Interviewer: How does a nanobody grip a site that mixes greasy side chains, charges and exposed backbone? The target is a circadian clock KaiB family protein from a Calditrichota bacterium.

Target sequence: MDNQKQIKYHFTLYILGLSVNSQNSLYNLKQMCELYLKDDYLMEIVDVLENPELAETEKILATPTLVIHKPGPVKRLVGDLGNWDRLIELLGIDI

Starting nanobody: DVQLVESGGGVVQPGGSLRLSCVASGYLSSSDQLGWYRQAPGKEREKVAHIPSSIFIEYADSAKGRFTISRDESKNTVYLQMNSLRPEDTAAYYCRAIIPRDVRAYWGQGTLVTVSS

Structure prediction before any mutation:
């Protein structure tokens, strides 16, 4: 049964349509993932314009917001994710 | 568990096109993520295209502008349309599904694409 693998990193990025900050956060997160996480991550992207009830349920008060589910405990980071040192620290990446 | 079966591989001339299909046998929700990877002999497996559960679609630089990933939820199927094929696209192509509920990735067994004159 080697056709499946547990994913080490799991996070959700909440964005607001095509706003500049949302586009920047997507770009920054994608670049960080490609450099440091390879394929060992699950990135979920939620546009609050398309999912307003989910944003309310998850108490998303600002966009973009990154919610890190794994590794635990749950952590949140608001903004365009331009500070990679902060992301690396919160994700527990050993460089 | 999800099982993935790829099809549509074959031998094609440079400049040709192929459409790969990947049918999932288990339940897939709209939040499940689907993608295509490839592995040429002697090389590491690399991402070709990926659909997260949002409006964001990812392509490898080598695939951009030539390959299109798409999903038909009614048929539980993900496709990779490959145009303008080159000899360096020769590889085994693998479908991958990520199931957020499980935080697990699942792989198909692959379909072989050979681009040769």

Designer: It has to bury the greasy groups while finding partners for the polar ones. Every structure and outcome here is predicted, and none is measured. Numbering runs sequentially along each chain, without an antibody scheme.

Interviewer: The first step makes I98Y and R104Y in CDR3. Is the variant tighter or looser?

Designer: Far looser, by prediction, with no reliable pose. I98 lay against target I7 and L42, and R104 hydrogen-bonded to target Q4 and Q6. The rings may not fit, but neither can be blamed alone.

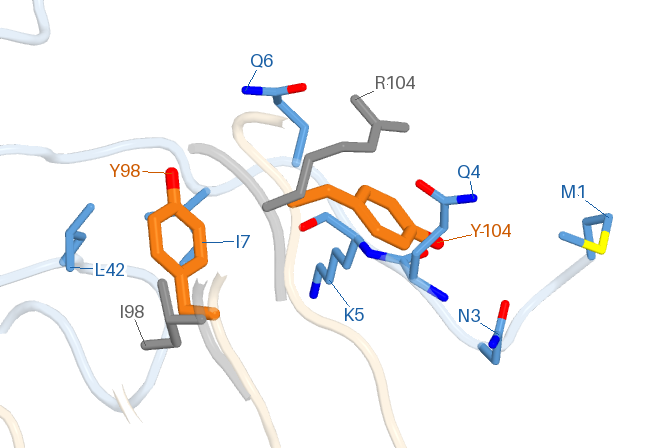
I98Y and R104Y laid onto the earlier pose near target Q4, Q6, I7 and L42, with old side chains gray, new ones orange and target residues blue. These views use one predicted model apiece and draw its polar contacts as dashes; only those that persist from model to model count as bonds in the text.

Interviewer: Is the effect of E58V, in CDR2, positive, negative or null?

Designer: Strongly negative in the model, which cannot place the variant convincingly. E58 only grazed target K30 and M43, but its negative charge may complement that lysine. The starting design stays.

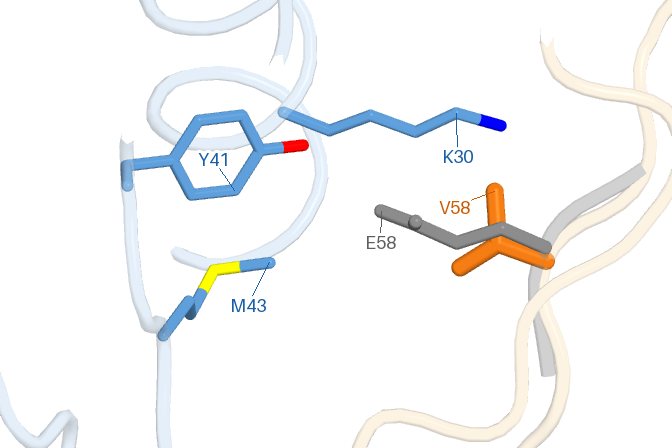
E58V laid onto the earlier pose near target K30 and M43.

Interviewer: Does P52Y, in CDR2, outperform the running best?

Designer: Yes, it is predicted to, and it is carried forward. Proline hardly reached target M43, whereas tyrosine rests against both M43 and I45, plausibly covering exposed hydrophobic surface.

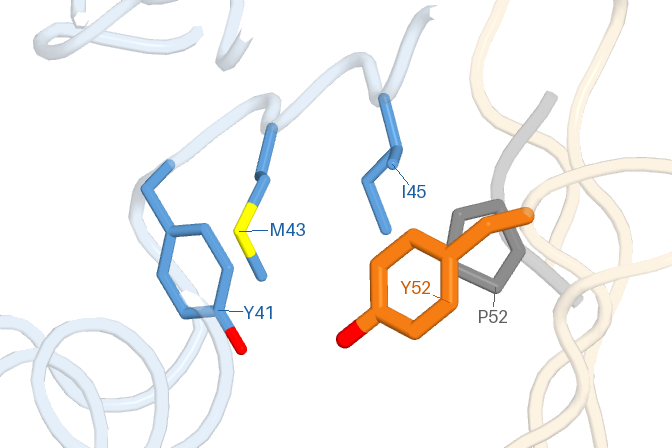
P52Y with target Y41, M43 and I45.

Interviewer: Does F56W, in the same loop, favour binding?

Designer: It is predicted to disfavour it heavily, leaving no trustworthy pose, and is dropped. F56 nestled among target I15, L26 and I45, where the larger indole may not fit.

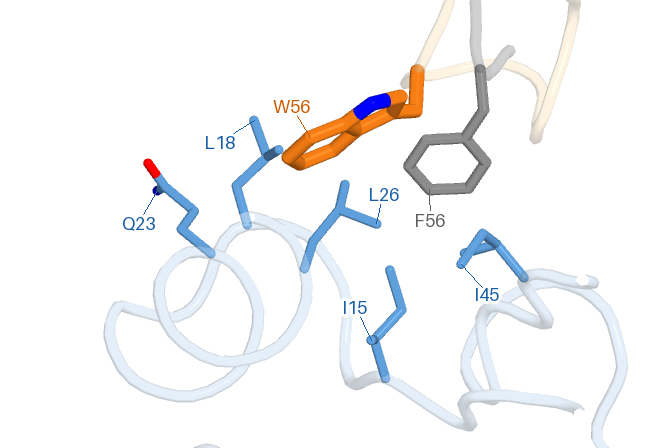
F56W with target I15, L26 and I45.

Interviewer: Would Y106V, in CDR3, compromise the hold?

Designer: Unlikely; the predicted hold is about the same, so Y106 stays. Valine still touches target Q4, suggesting the ring is dispensable, though binder R104 loses its hydrogen bond to target Q6.

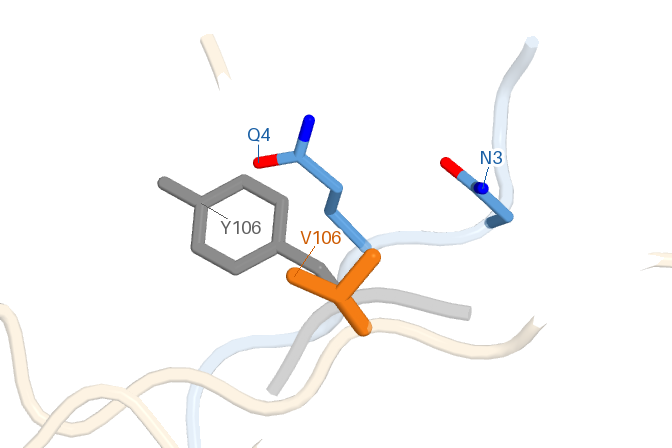
Y106V with target N3 and Q4.

Interviewer: With L34V in CDR1 and P100A in CDR3, tighter or looser?

Designer: Tighter, as modelled, and both are kept. Position 34 makes no steady contact either way, and alanine only brushes target L42, where proline sat. Meanwhile binder Y52 gains a hydrogen bond to target Y41, Q33 regains contact with target L42, and W107 settles against target N3. The loops may seat better, though the credit cannot be divided.

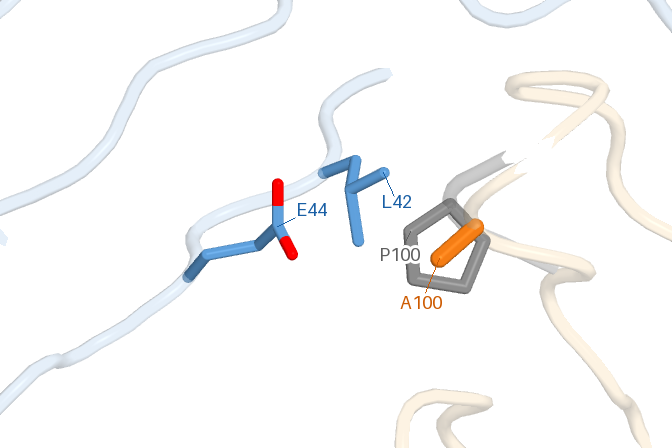
P100A with target L42 and E44.

Interviewer: What is the effect of F56I in CDR2 with V103L in CDR3?

Designer: Negative, by prediction, so both are dropped. Isoleucine keeps target I45 but loses L26. Leucine preserves the backbone hydrogen bonds at 103 while trading side-chain contact with target I7 for K70. Either change could cost hydrophobic fit.

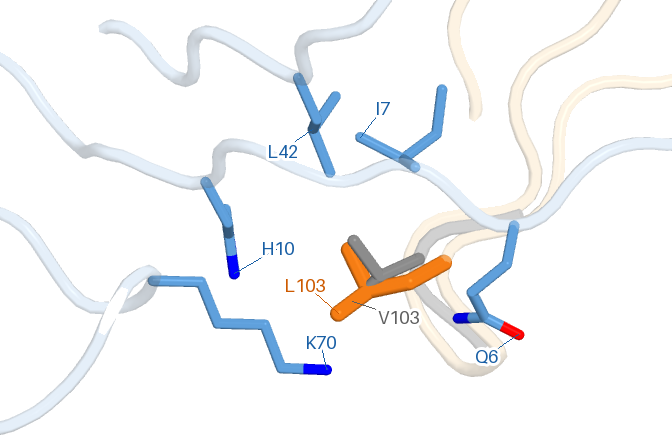
V103L with target I7, H10, L42 and K70.

Interviewer: Do Y52M and F56V together outperform the running best?

Designer: No, they are predicted to underperform badly. Methionine loses the hydrogen bond to target Y41 and the contact with I45. Valine still reaches target L26 and I45, but removing both CDR2 rings probably leaves the patch poorly covered.

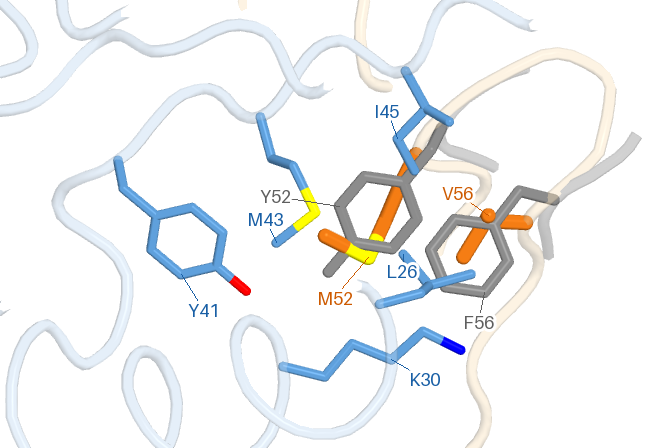
Y52M and F56V with target L26, Y41, M43 and I45.

Interviewer: Does D102Y, in CDR3, favour binding or disfavour it?

Designer: Neither, the prediction suggests, so D102 stays. Both residues hydrogen-bond to target Q6 through their backbone, which may make the side chain unimportant.

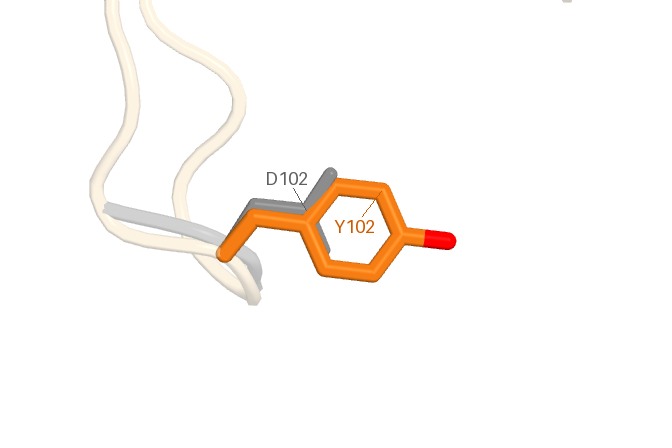
D102Y, with no target residue close enough to draw.

Interviewer: Would Y106R compromise the hold?

Designer: Yes, the predicted hold weakens, and the edit is dropped. Tyrosine leaned on target Q4, while arginine only skims N3 and Q4. Neighbouring binder W107 also loses its backbone pairing with target N3, so the flexible, charged side chain may unsettle this stretch.

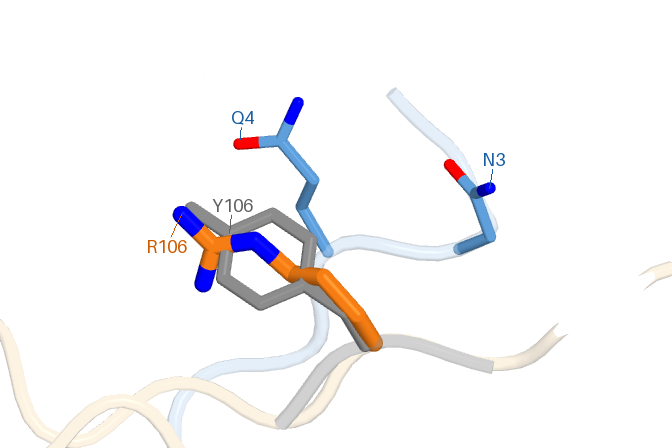
Y106R with target N3 and Q4.

Interviewer: Is the variant with E58D in CDR2 and D102T in CDR3 tighter or looser?

Designer: Predicted tighter, and it becomes the running best. Aspartate keeps the salt bridge that E58 by now makes with target K30, despite approaching the like-charged E34. Binder K47, in the framework, gains a salt bridge to that E34, and Y52 and F56 add contacts with target Y41 and K30. Threonine keeps the backbone bond to target Q6. The shorter acid may let CDR2 sit closer, but this step does not isolate it.

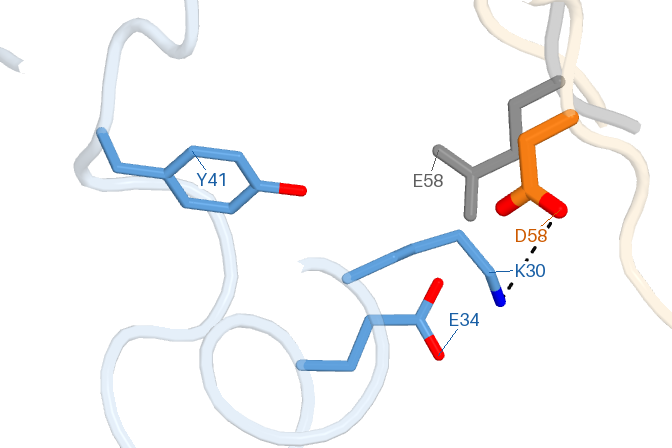
E58D with target K30, E34 and Y41.

Interviewer: Is the effect of T102Q positive, negative or null?

Designer: Essentially null in the model, so T102 stays. The backbone bond to target Q6 persists with yet another side chain.

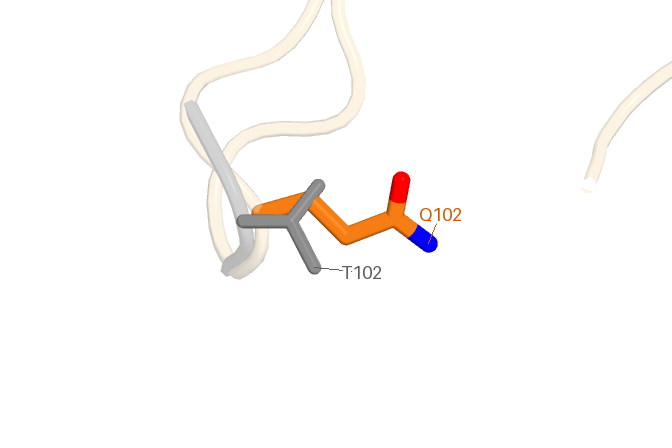
T102Q, with no target residue near enough to show.

Interviewer: Do R104G and Y106L, in CDR3, outperform the running best?

Designer: No, they are predicted to perform alike and are not adopted. Glycine gives up arginine's hydrogen bond to target Q6, leucine loses target Q4, and several backbone bonds vanish. New contacts may compensate: binder I99 and T102 reach target Q4, and binder V2 bonds to target N3.

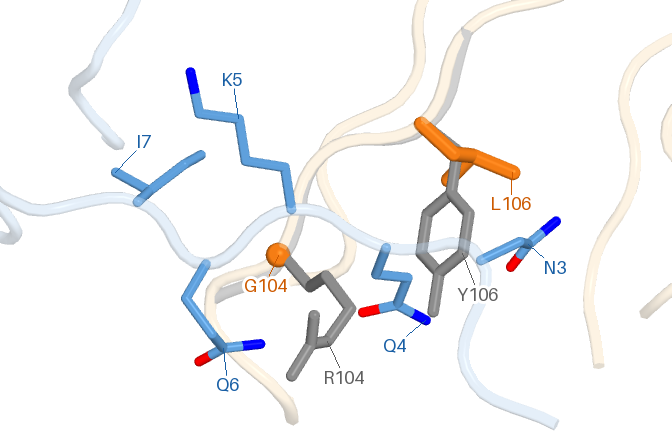
R104G and Y106L with target N3, Q4 and Q6.

Interviewer: Does Q33D, in CDR1, favour binding?

Designer: It is predicted to disfavour it, so Q33 stays. Aspartate still touches target L42 but loses the hydrogen bond to the backbone of M43. It is shorter and lacks glutamine's amide donor, which may explain the loss.

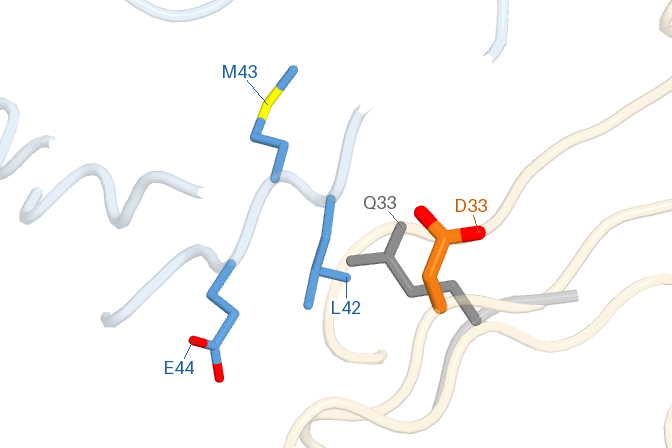
Q33D with target L42, M43 and E44.

Interviewer: Would S53L and F56Y, in CDR2, compromise the hold?

Designer: Yes, severely by prediction, and no dependable pose emerges. S53 lay just within reach of target I45, and F56 sat among target L26, K30, M43 and I45. Leucine could crowd the site, or tyrosine could bury an unpaired hydroxyl.

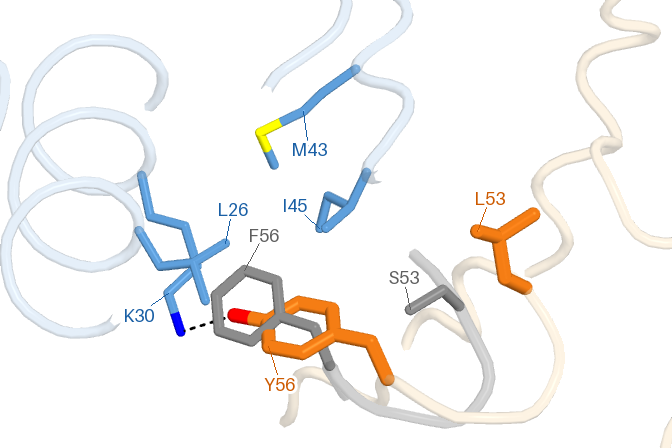
S53L and F56Y with target L26, K30, M43 and I45.

Interviewer: Is D58K tighter or looser?

Designer: Much looser, as computed, so D58 stays. Lysine gains a salt bridge to target E34 but replaces attraction to K30 with repulsion. Together with the valine result, this suggests the position needs an acid.

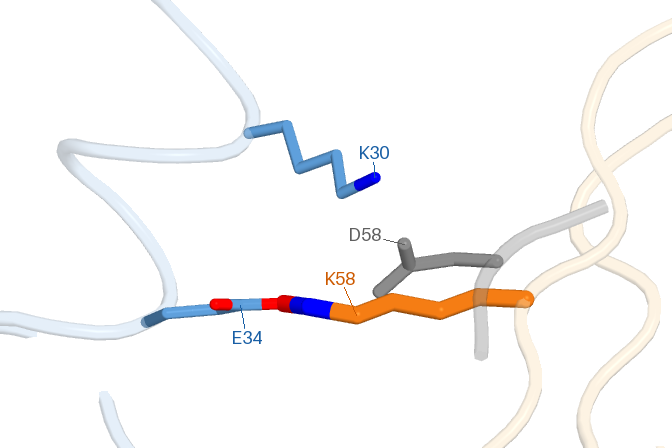
D58K with target K30 and E34.

Interviewer: What is the effect of F56L with V103L?

Designer: Negative, by prediction. L56 retains target L26 and I45 but loses K30 and M43, while L103 again swaps target I7 for K70. Neither edit appears alone, so the cost cannot be assigned.

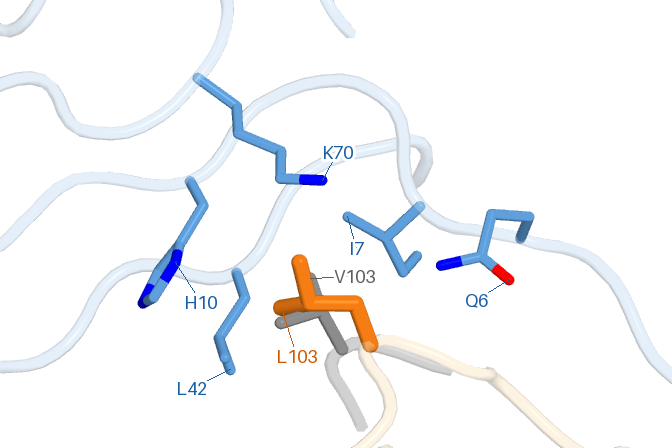
V103L with target Q6, I7, H10, L42 and K70.

Interviewer: Which design is best overall?

Designer: The one carrying L34V, P52Y, E58D, P100A and D102T. It is predicted to bind far better than the start, with a confidently modelled interface.

Final sequence: DVQLVESGGGVVQPGGSLRLSCVASGYLSSSDQVGWYRQAPGKEREKVAHIYSSIFIDYADSAKGRFTISRDESKNTVYLQMNSLRPEDTAAYYCRAIIARTVRAYWGQGTLVTVSS

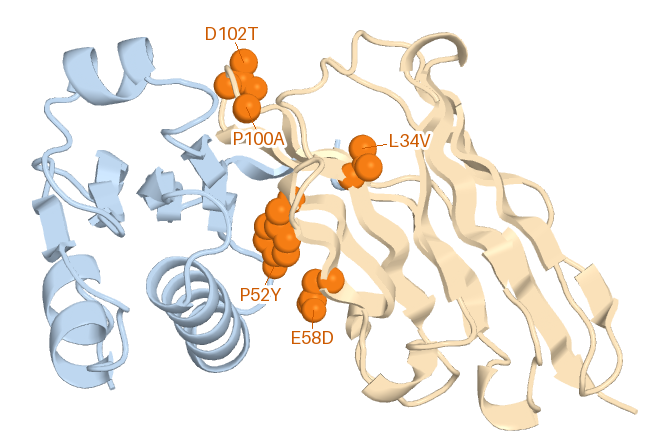
The final complex, with the target pale blue, the binder pale orange and side chains that differ from the start as orange spheres.

Interviewer: What does this target want from a binder?

Designer: The predictions favour two aromatic rings over the target's L26, M43 and I45 patch: tyrosine at binder 52, which also hydrogen-bonds to target Y41, and phenylalanine at 56. They favour an acid at 58 facing target K30, and glutamine at 33 reaching the backbone of target M43. In the best model, binder K47 pairs with target E34, I98 and V103 cover target L42, and binder V103, A105 and W107 pair their backbone with the target's N-terminal stretch.

Position 102 appears tolerant, and 106 accepts valine. The predictions argue against arginine at 106, aspartate at 33, and valine or lysine at 58. Every variant replacing F56 also fares worse, though only tryptophan appears on its own.